Antibody edits against a Nocardia DUF5753 protein

The target is a DUF5753 domain-containing protein from Nocardia, possibly just one domain of it. The binder is an antibody Fv.

Target sequence: MATNAVDVREYPLLGGQTAYAVTRGTHTILVTPPSRISSPTHWEIWRLRSSCTLARARTAAEGIEHAHAILTR

Starting design: VH: EVQLVQSGAEVKKPGESLKISCKGSGYIFRIYYIGWVRQMPGKGLEWMGIIDPNKSITRYSPSFQGQVTISADKSISTAYLQWSSLKASDTAMYYCARITRWVLAMDFWGQGTLVTVSS VL: DIQMTQSPSSLSASVGDRVTITCRASQSISNYLNWYQQKPGKAPKLLIYAASSLYSGVPSRFSGSGSGTDFTLTISSLQPEDFATYYCQQDYNLPFTFGQGTKVEVK

Predicted starting complex, target first:
């Protein structure tokens, strides 16, 4: 049986921000906080090996929920 | 361990093209920006520009806009700085550095690439 | 562009001295100011970010203060390894300009 466990790993950034890596098996989705140059108003959800944003979120918790939903569909 | 490894020193003539590289390892490359800094011989630090390597969004200092191209290949965790036609005044040390997302400090730096442009 | 002016351009000091370097911005930058140390032949290293936050691994003898336009880096008791050039940099608005540097030399 393949594992259904979802793991959330934290990556602290300067200024009190945190990025998250949400992993199930070999699939990893990044949940990244707002950034001043490219995405100042929202969290972004994207696959580790992809060039496009899967979803946007207002909070870390919402972003992690999006990542979890994607990995478990 | 975090590393930013830059390509080796270059000796070029005016009018030649050049592309130097900065390869990141030991961290998740795509969650940081990469910035480039020039230091002319005996001079201070000059901010050149910044790239979001995940989105390929760049911003340049006005002094360098149109003079260099900043790019990245996120599949190999590498950022680039390139000139289409070097000038003698481009002789300098060039540093890359990683930059966090909201606090835009350069928290880890490459070792530098010395570029010498002379006839 | 925001101009960053450091004072002094150089100073001579002895081990054990309290060293103060100032940085002035041409407009308010809130606390969006970073400090770097550079030794000859080496890449710069981050010391202080957000005006007063000490970067991981930096000795506690380094401190930063200020907000708005006037900022200060202080070394409470200079050590032999602290002879270097120090740069401030604003990250408030593009382009994220550096000060011209302050060289701290052996007296």
């Amino acid at each position: 049986m393949a594992t259904n466990a979802v793991d959330v790993r934290e990556y602290p950034l300067l200024g009190g921000q945190t990025a998250y890596a949400v992993t199930r098996g070999t699939h990893t989705i990044l949940v990244t906080p707002p950034s001043r140059i490219s995405s100042p108003t929202h969290w972004e959800i994207w696959r580790l090996r992809s060039s496009c944003t899967l979803a946007r979120a207002r909070t870390a918790a919402e972003g992690i929920e999006h990542a979890h939903a994607i990995l478990t569909r | 361990e975090v590393q930013l490894v830059q390509s080796g020193a270059e000796v070029k003539k005016p009018g030649e093209s050049l592309k130097i590289s900065c390869k990141g390892s030991g961290y998740i490359f795509r969650i940081y920006y990469i910035g480039w800094v020039r230091q002319m011989p005996g001079k201070g630090l000059e901010w050149m520009g910044i790239i979001d390597p995940n989105k390929s969004i760049t911003r340049y200092s006005p002094s360098f806009q149109g003079q260099v191209t900043i790019s990245a290949d996120k599949s190999i965790s590498t950022a680039y700085l390139q000139w289409s036609s070097l000038k003698a005044s481009d002789t300098a040390m060039y540093y890359c550095a990683r930059i966090t997302r909201w606090v835009l400090a350069m928290d880890f730096w490459g070792q530098g690439t010395l570029v010498t442009v002379s006839s | 562009d925001i101009q960053m002016t450091q004072s002094p351009s150089s100073l001579s000091a002895s081990v054990g001295d309290r060293v103060t370097i100032t940085c002035r911005a041409s407009q308010s930058i809130s606390n969006y100011l970073n400090w770097y140390q550079q030794k000859p032949g080496k890449a710069p290293k981050l010391l202080i970010y957000a005006a007063s936050s000490l970067y991981s691994g930096v000795p506690s003898r380094f401190s930063g203060s200020g907000s708005g336009t006037d900022f200060t880096l202080t070394i409470s008791s200079l050590q032999p390894e602290d002879f270097a050039t120090y740069y401030c940099q604003q990250d408030y608005n593009l382009p994220f300009t550096f000060g011209q540097g302050t060289k701290v030399e052996v007296k």

The site spans strand residues including Tyr11, Leu13, Leu14, Leu30, Glu44 and Trp46, and loops around Pro33 to Pro40 and Leu48 to Thr53. Target residues have no prefix, while H: and L: mark the binder's heavy and light chains, each numbered sequentially. All structures and binding effects here come from computation, not measurement. Each candidate is compared with the working design, the best so far.

1. What is the effect of H:Val103 to Thr, H:Leu104 to Tyr and H:Ala105 to Ser? In CDR-H3, H:Val103 rests on Leu14, H:Ala105 grazes it, and H:Leu104 meets Arg36 and Ile37. Result: Predicted binding suffers greatly. No reliable pose emerges, so the new contacts are unknown. Adding hydroxyls beside nonpolar target side chains may be costly.

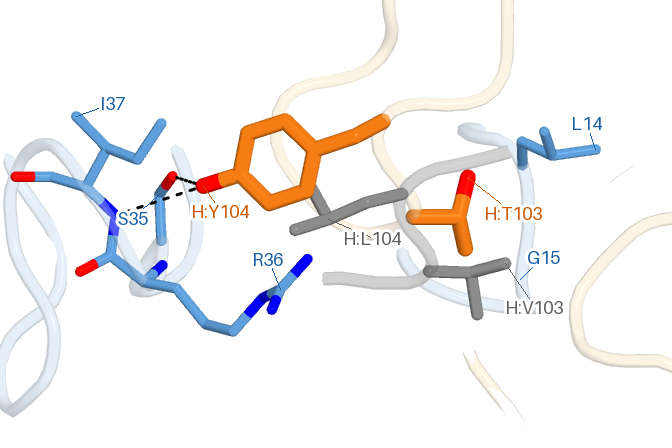
H:Leu104 to Tyr and H:Val103 to Thr near Leu14, Arg36 and Ile37, with old side chains gray, new ones orange and target residues blue. Dashes in these pictures mark polar contacts in a single prediction; the text counts only contacts that most of the models share.

2. How would binding shift with H:Ile50 to Met and H:Arg101 to Ser? H:Ile50 brushes Ile37, while H:Arg101 lies along Leu13, Pro33 and Ser35, hydrogen-bonding to the latter two and Arg36. Result: It would likely weaken. Methionine packs against Ile37, but serine loses Leu13 and Pro33, suggesting that arginine's reach matters.

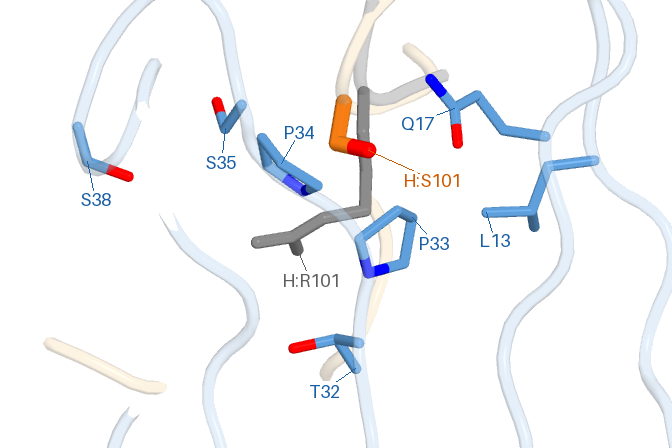
H:Arg101 to Ser near Leu13, Pro33 and Ser35.

3. Do H:Leu104 to Val, L:Tyr32 to Lys and L:Asp91 to Asn help or harm? All three original residues touch Arg36, L:Asp91 through a salt bridge, and H:Leu104 also reaches Ile37. Result: Neither, really, by prediction, and the working design stands. Valine loses Ile37, the salt bridge disappears, and lysine puts positive charge near Arg36. H:Ile50 gains Ile37, but the contacts do not fully explain this tolerance.

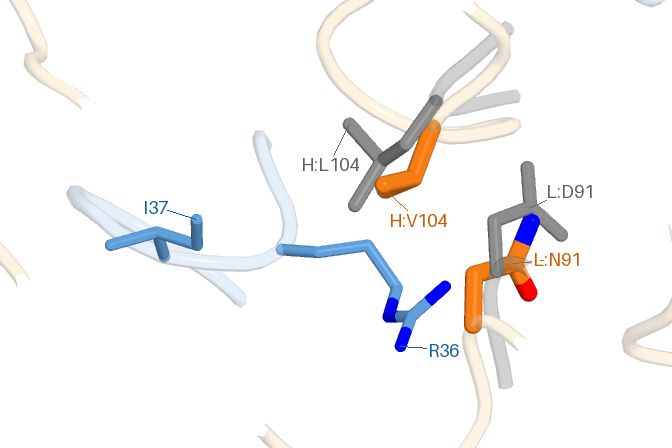
H:Leu104 to Val and L:Asp91 to Asn near Arg36 and Ile37.

4. Assume H:Thr100 to Tyr, H:Leu104 to Gln and L:Tyr49 to Leu are introduced. Is binding predicted to drop? H:Thr100 and framework residue L:Tyr49 flank Leu14, and H:Leu104 covers Arg36 and Ile37. Result: Yes, it is predicted to drop steeply, with no dependable pose. Crowding at Leu14 or a polar amide beside Ile37 could be responsible.

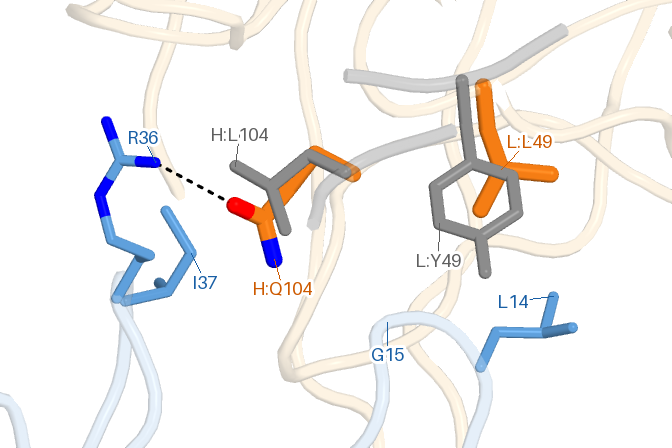
H:Leu104 to Gln and L:Tyr49 to Leu near Leu14, Arg36 and Ile37.

5. Do H:Lys55 to Phe and H:Leu104 to Glu give a better, worse or equivalent binder? H:Lys55, in CDR-H2, pairs with Glu44 and bonds to the Ser38 backbone, while H:Leu104 sits against Arg36 and Ile37. Result: A far worse binder is predicted, and its placement is uncertain. Phenylalanine cannot make lysine's polar bonds, and glutamate, though attractive to arginine, may suit Ile37 poorly.

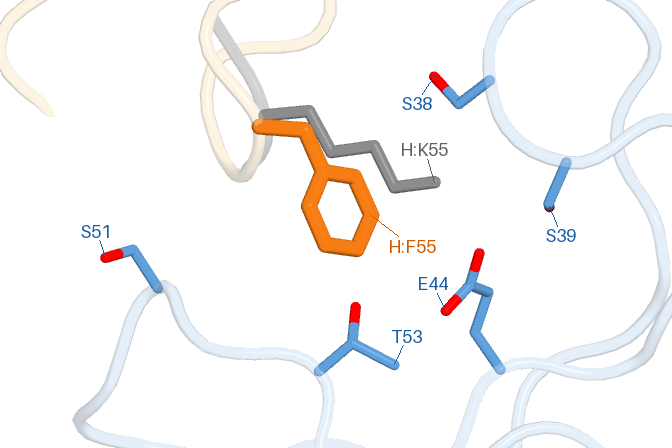
H:Lys55 to Phe near Ser38 and Glu44.

6. Characterise the effect of H:Ile57 to Lys and H:Arg59 to His. In CDR-H2, H:Ile57 leans on Ser38 and H:Arg59 skims Ile37. Result: Predicted binding is essentially unaltered, so neither edit is kept. Lysine finds no stable partner and histidine still only skims Ile37. Both positions seem peripheral, although neighbouring hydrogen bonds to Ser38 are lost.

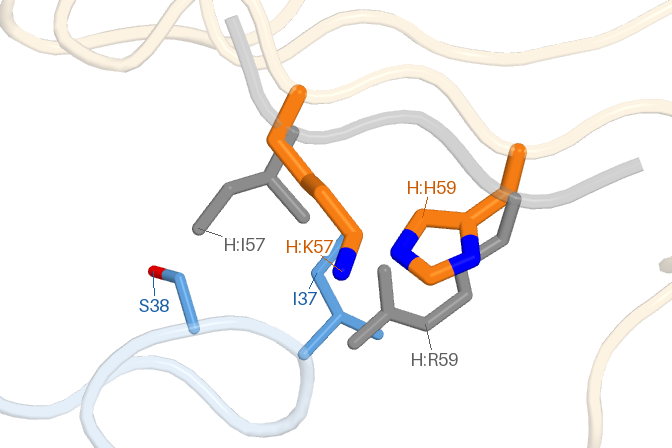
H:Ile57 to Lys and H:Arg59 to His near Ile37 and Ser38.

7. How would binding respond to H:Arg30 to Glu and H:Asn54 to His? H:Arg30, in CDR-H1, touches Leu48 and bonds to the backbone of Arg47, Leu48 and Ser50. H:Asn54, in CDR-H2, contacts Trp46. Result: It would probably strengthen, and both edits enter the working design. Glutamate keeps Leu48 and bonds to the Arg49 backbone. Histidine keeps Trp46, adds Ser51 and bonds to the Ser50 backbone. The ring's wider coverage and an acid near this arginine-bearing loop may both contribute.

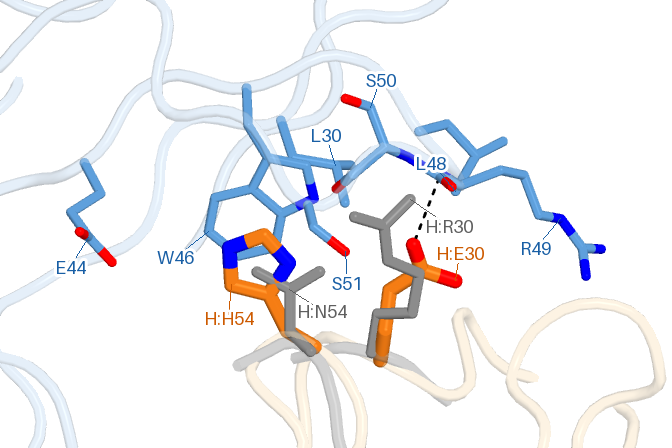
H:Arg30 to Glu and H:Asn54 to His near Trp46, Leu48, Arg49, Ser50 and Ser51.

8. Plainly, do H:Ile57 to Leu and L:Tyr49 to Arg help or harm? The isoleucine touches Ser38 and the tyrosine Leu14. Result: They harm predicted binding. Both contacts persist, so the cause is unclear, though a charged side chain may cover Leu14 less well than an aromatic ring.

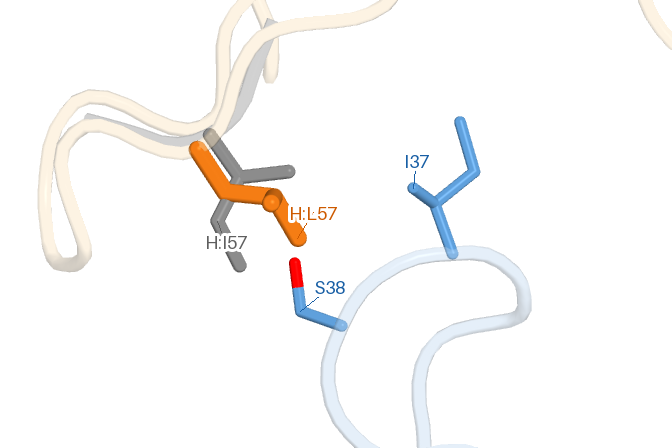
H:Ile57 to Leu near Ile37 and Ser38.

9. Suppose H:Ile28 to Asn and L:Tyr49 to Asp are made. Is binding predicted to fall? H:Ile28, in CDR-H1, spans Tyr11 and Leu30, and L:Tyr49 lies against Leu14. Result: Yes, it is predicted to fall sharply. Asparagine keeps Tyr11 but loses Leu30, and aspartate sets a charge against Leu14. Both nonpolar patches probably prefer nonpolar partners.

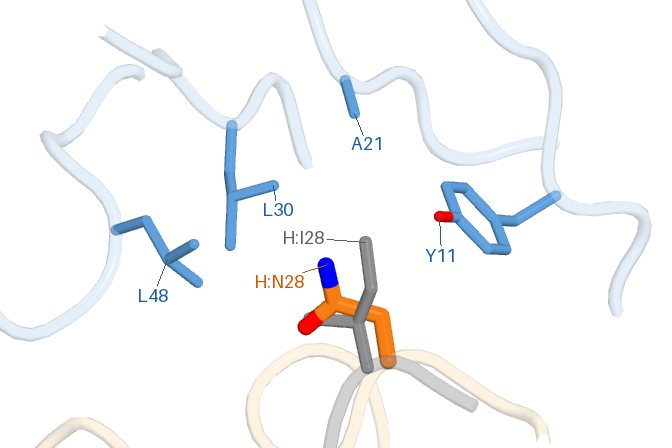
H:Ile28 to Asn near Tyr11 and Leu30.

10. Evaluate H:Pro53 to Leu, H:Leu104 to Met and L:Ser30 to Arg: better, worse or equivalent? Only H:Leu104 has steady target contacts, with Arg36 and Ile37. Result: A better binder is predicted, and all three edits are carried forward. Methionine keeps both partners, while the other new residues stay clear of the target. Elsewhere, H:Glu30 gains Trp46, H:Ile31 gains Leu13 and H:Arg101 gains Thr32. A flexible nonpolar chain may fit more snugly, but no edit can be credited alone.

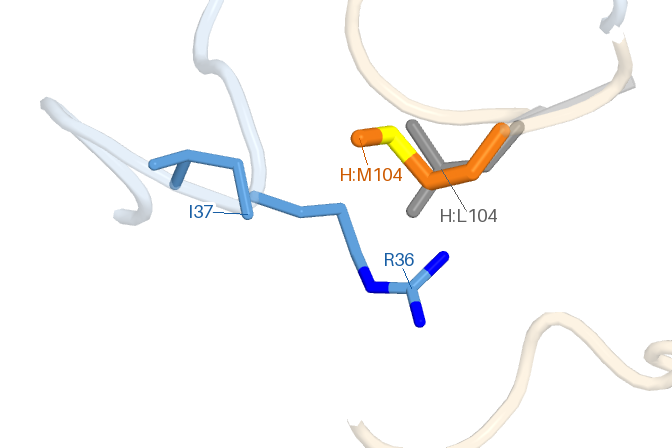
H:Leu104 to Met near Arg36 and Ile37.

11. What effect do H:Thr100 to Asp and L:Leu94 to Phe have? The threonine packs against Leu14, and the leucine, in CDR-L3, against Ile37. Result: Predicted binding suffers. Both contacts survive and aspartate adds a bond to the Leu14 backbone, but H:Tyr33 and H:Lys55 lose backbone bonds to Ile37 and Ser38. Charge beside Leu14 or extra bulk at Ile37 may outweigh the new bond.

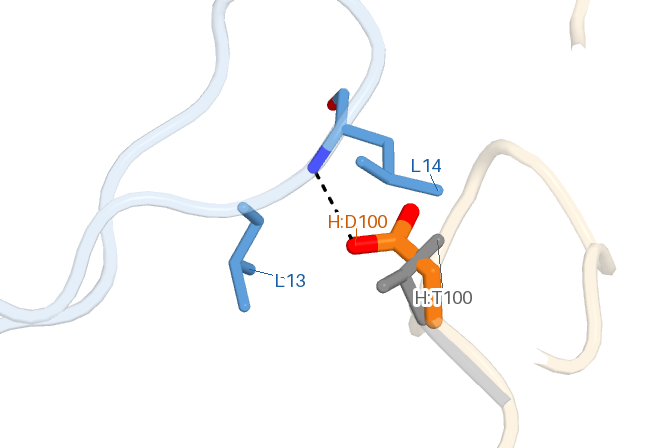
H:Thr100 to Asp near Leu13 and Leu14.

12. How would binding shift with H:His54 to Asn and H:Trp102 to Gly? The histidine now covers Trp46, Ser51 and Thr53. The tryptophan packs against Pro34, Ser35, Arg36 and Pro40, its backbone bonding to Gln17 and Arg36. Result: It would likely weaken. Asparagine keeps Trp46 and bonds to Glu44 but loses Ser51 and Thr53, and glycine merely grazes Arg36. Losing the rings' broad surfaces is the probable cost.

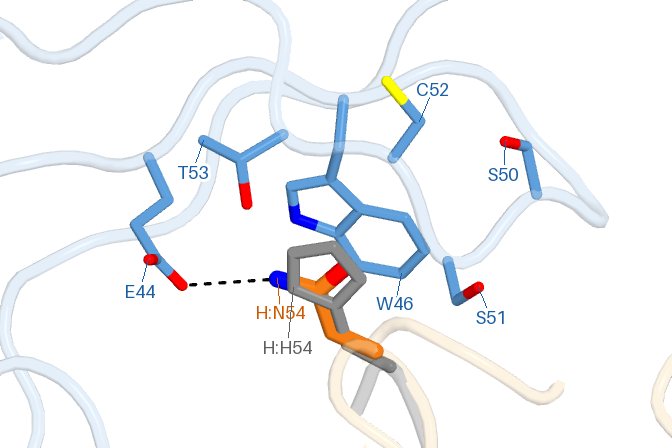
H:His54 to Asn near Glu44, Trp46, Ser51 and Thr53.

13. Do H:Ile28 to Asn, H:Tyr32 to Asn and L:Tyr55 to Ile help or harm? H:Ile28 contacts Tyr11 and Leu30, H:Tyr32 contacts Leu13, and L:Tyr55 contacts Leu14. Result: They are predicted to harm binding. Leu30 is lost again, and the tyrosine replacements scarcely reach their leucines. Thinner cover over the hydrophobic strands is a plausible reason.

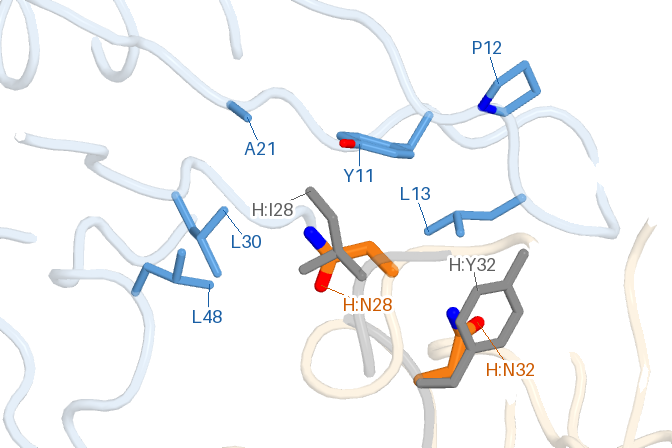
H:Ile28 to Asn and H:Tyr32 to Asn near Tyr11, Leu13 and Leu30.

14. Assume H:Glu30 to Tyr, H:Ile31 to Val and H:Thr100 to Leu. Is binding predicted to drop? H:Glu30 touches Trp46 and the Arg49 backbone, H:Ile31 meets Tyr11, Leu13 and Ala19, and H:Thr100 meets Leu14. Result: Yes, a large drop is predicted, without a trustworthy pose. The cause cannot be isolated, though larger residues at H:30 or H:100 may not fit.

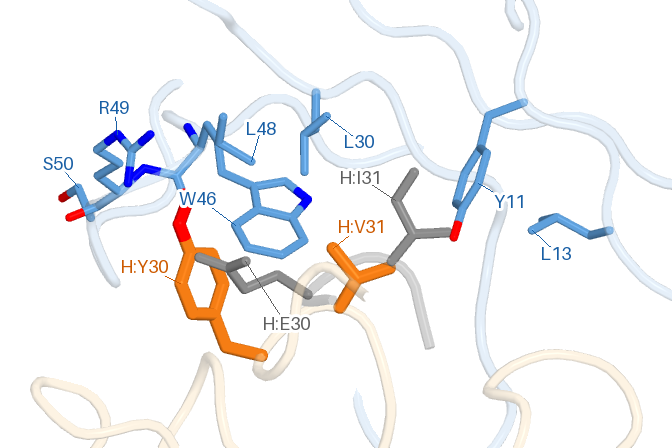
H:Glu30 to Tyr and H:Ile31 to Val near Tyr11, Leu13, Trp46 and Arg49.

15. Are H:Lys55 to Tyr, H:Trp102 to Leu and L:Tyr32 to Trp better, worse or equivalent? H:Lys55 bonds to Glu44 and Ser38, H:Trp102 spreads over Pro34, Ser35, Arg36 and Pro40, and L:Tyr32 rests on Arg36. Result: A worse binder is predicted. Tyrosine trades the salt bridge for hydrogen bonds to Glu44 and Thr53, and L:Trp32 keeps Arg36. Leucine retains the backbone bonds and packs against Gln17 and Arg36, but loses Ser35 and both prolines. The missing charge pair and ring packing may both matter.

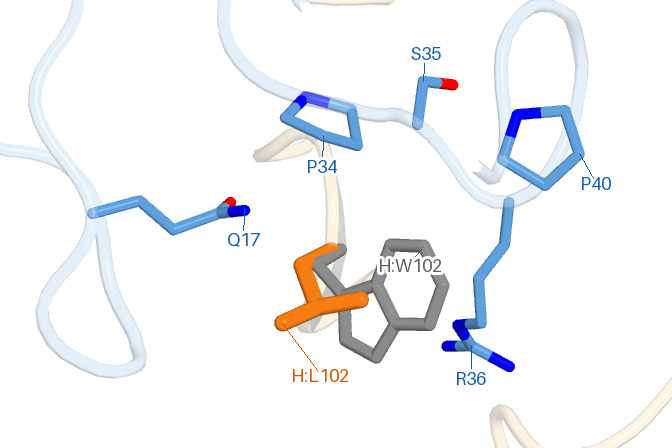
H:Trp102 to Leu near Gln17, Pro34, Ser35, Arg36 and Pro40.

The best design overall is candidate 10, carrying H:Arg30 to Glu, H:Pro53 to Leu, H:Asn54 to His, H:Leu104 to Met and L:Ser30 to Arg. It is predicted to bind far better than the start, with a confidently modelled interface.

Final design: VH: EVQLVQSGAEVKKPGESLKISCKGSGYIFEIYYIGWVRQMPGKGLEWMGIIDLHKSITRYSPSFQGQVTISADKSISTAYLQWSSLKASDTAMYYCARITRWVMAMDFWGQGTLVTVSS VL: DIQMTQSPSSLSASVGDRVTITCRASQSIRNYLNWYQQKPGKAPKLLIYAASSLYSGVPSRFSGSGSGTDFTLTISSLQPEDFATYYCQQDYNLPFTFGQGTKVEVK

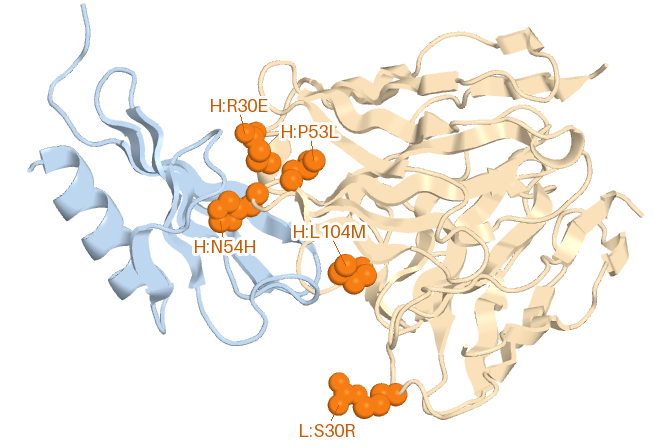
The final complex, with the target pale blue, the binder pale orange and side chains that differ from the start as orange spheres.

What does this target want from a binder? Every candidate combines edits, so individual preferences are inferences. Around the Pro33 to Pro40 loop, the predictions favor long H:Arg101, broad aromatic H:Trp102 and an aliphatic residue at H:104, with methionine in the best design. H:Tyr33 supplies hydrogen bonds there throughout. Over the hydrophobic strands, they favor isoleucines at H:28 and H:31, tyrosines at H:32, L:49 and L:55, and small, uncharged H:Thr100. Near Trp46, they favor H:Glu30 together with H:His54, and H:Lys55 paired with Glu44.

The predictions argue against charge beside Leu14, asparagine at H:28, polar residues at H:104, aromatics at H:55, and shrinking H:Arg101 or H:Trp102.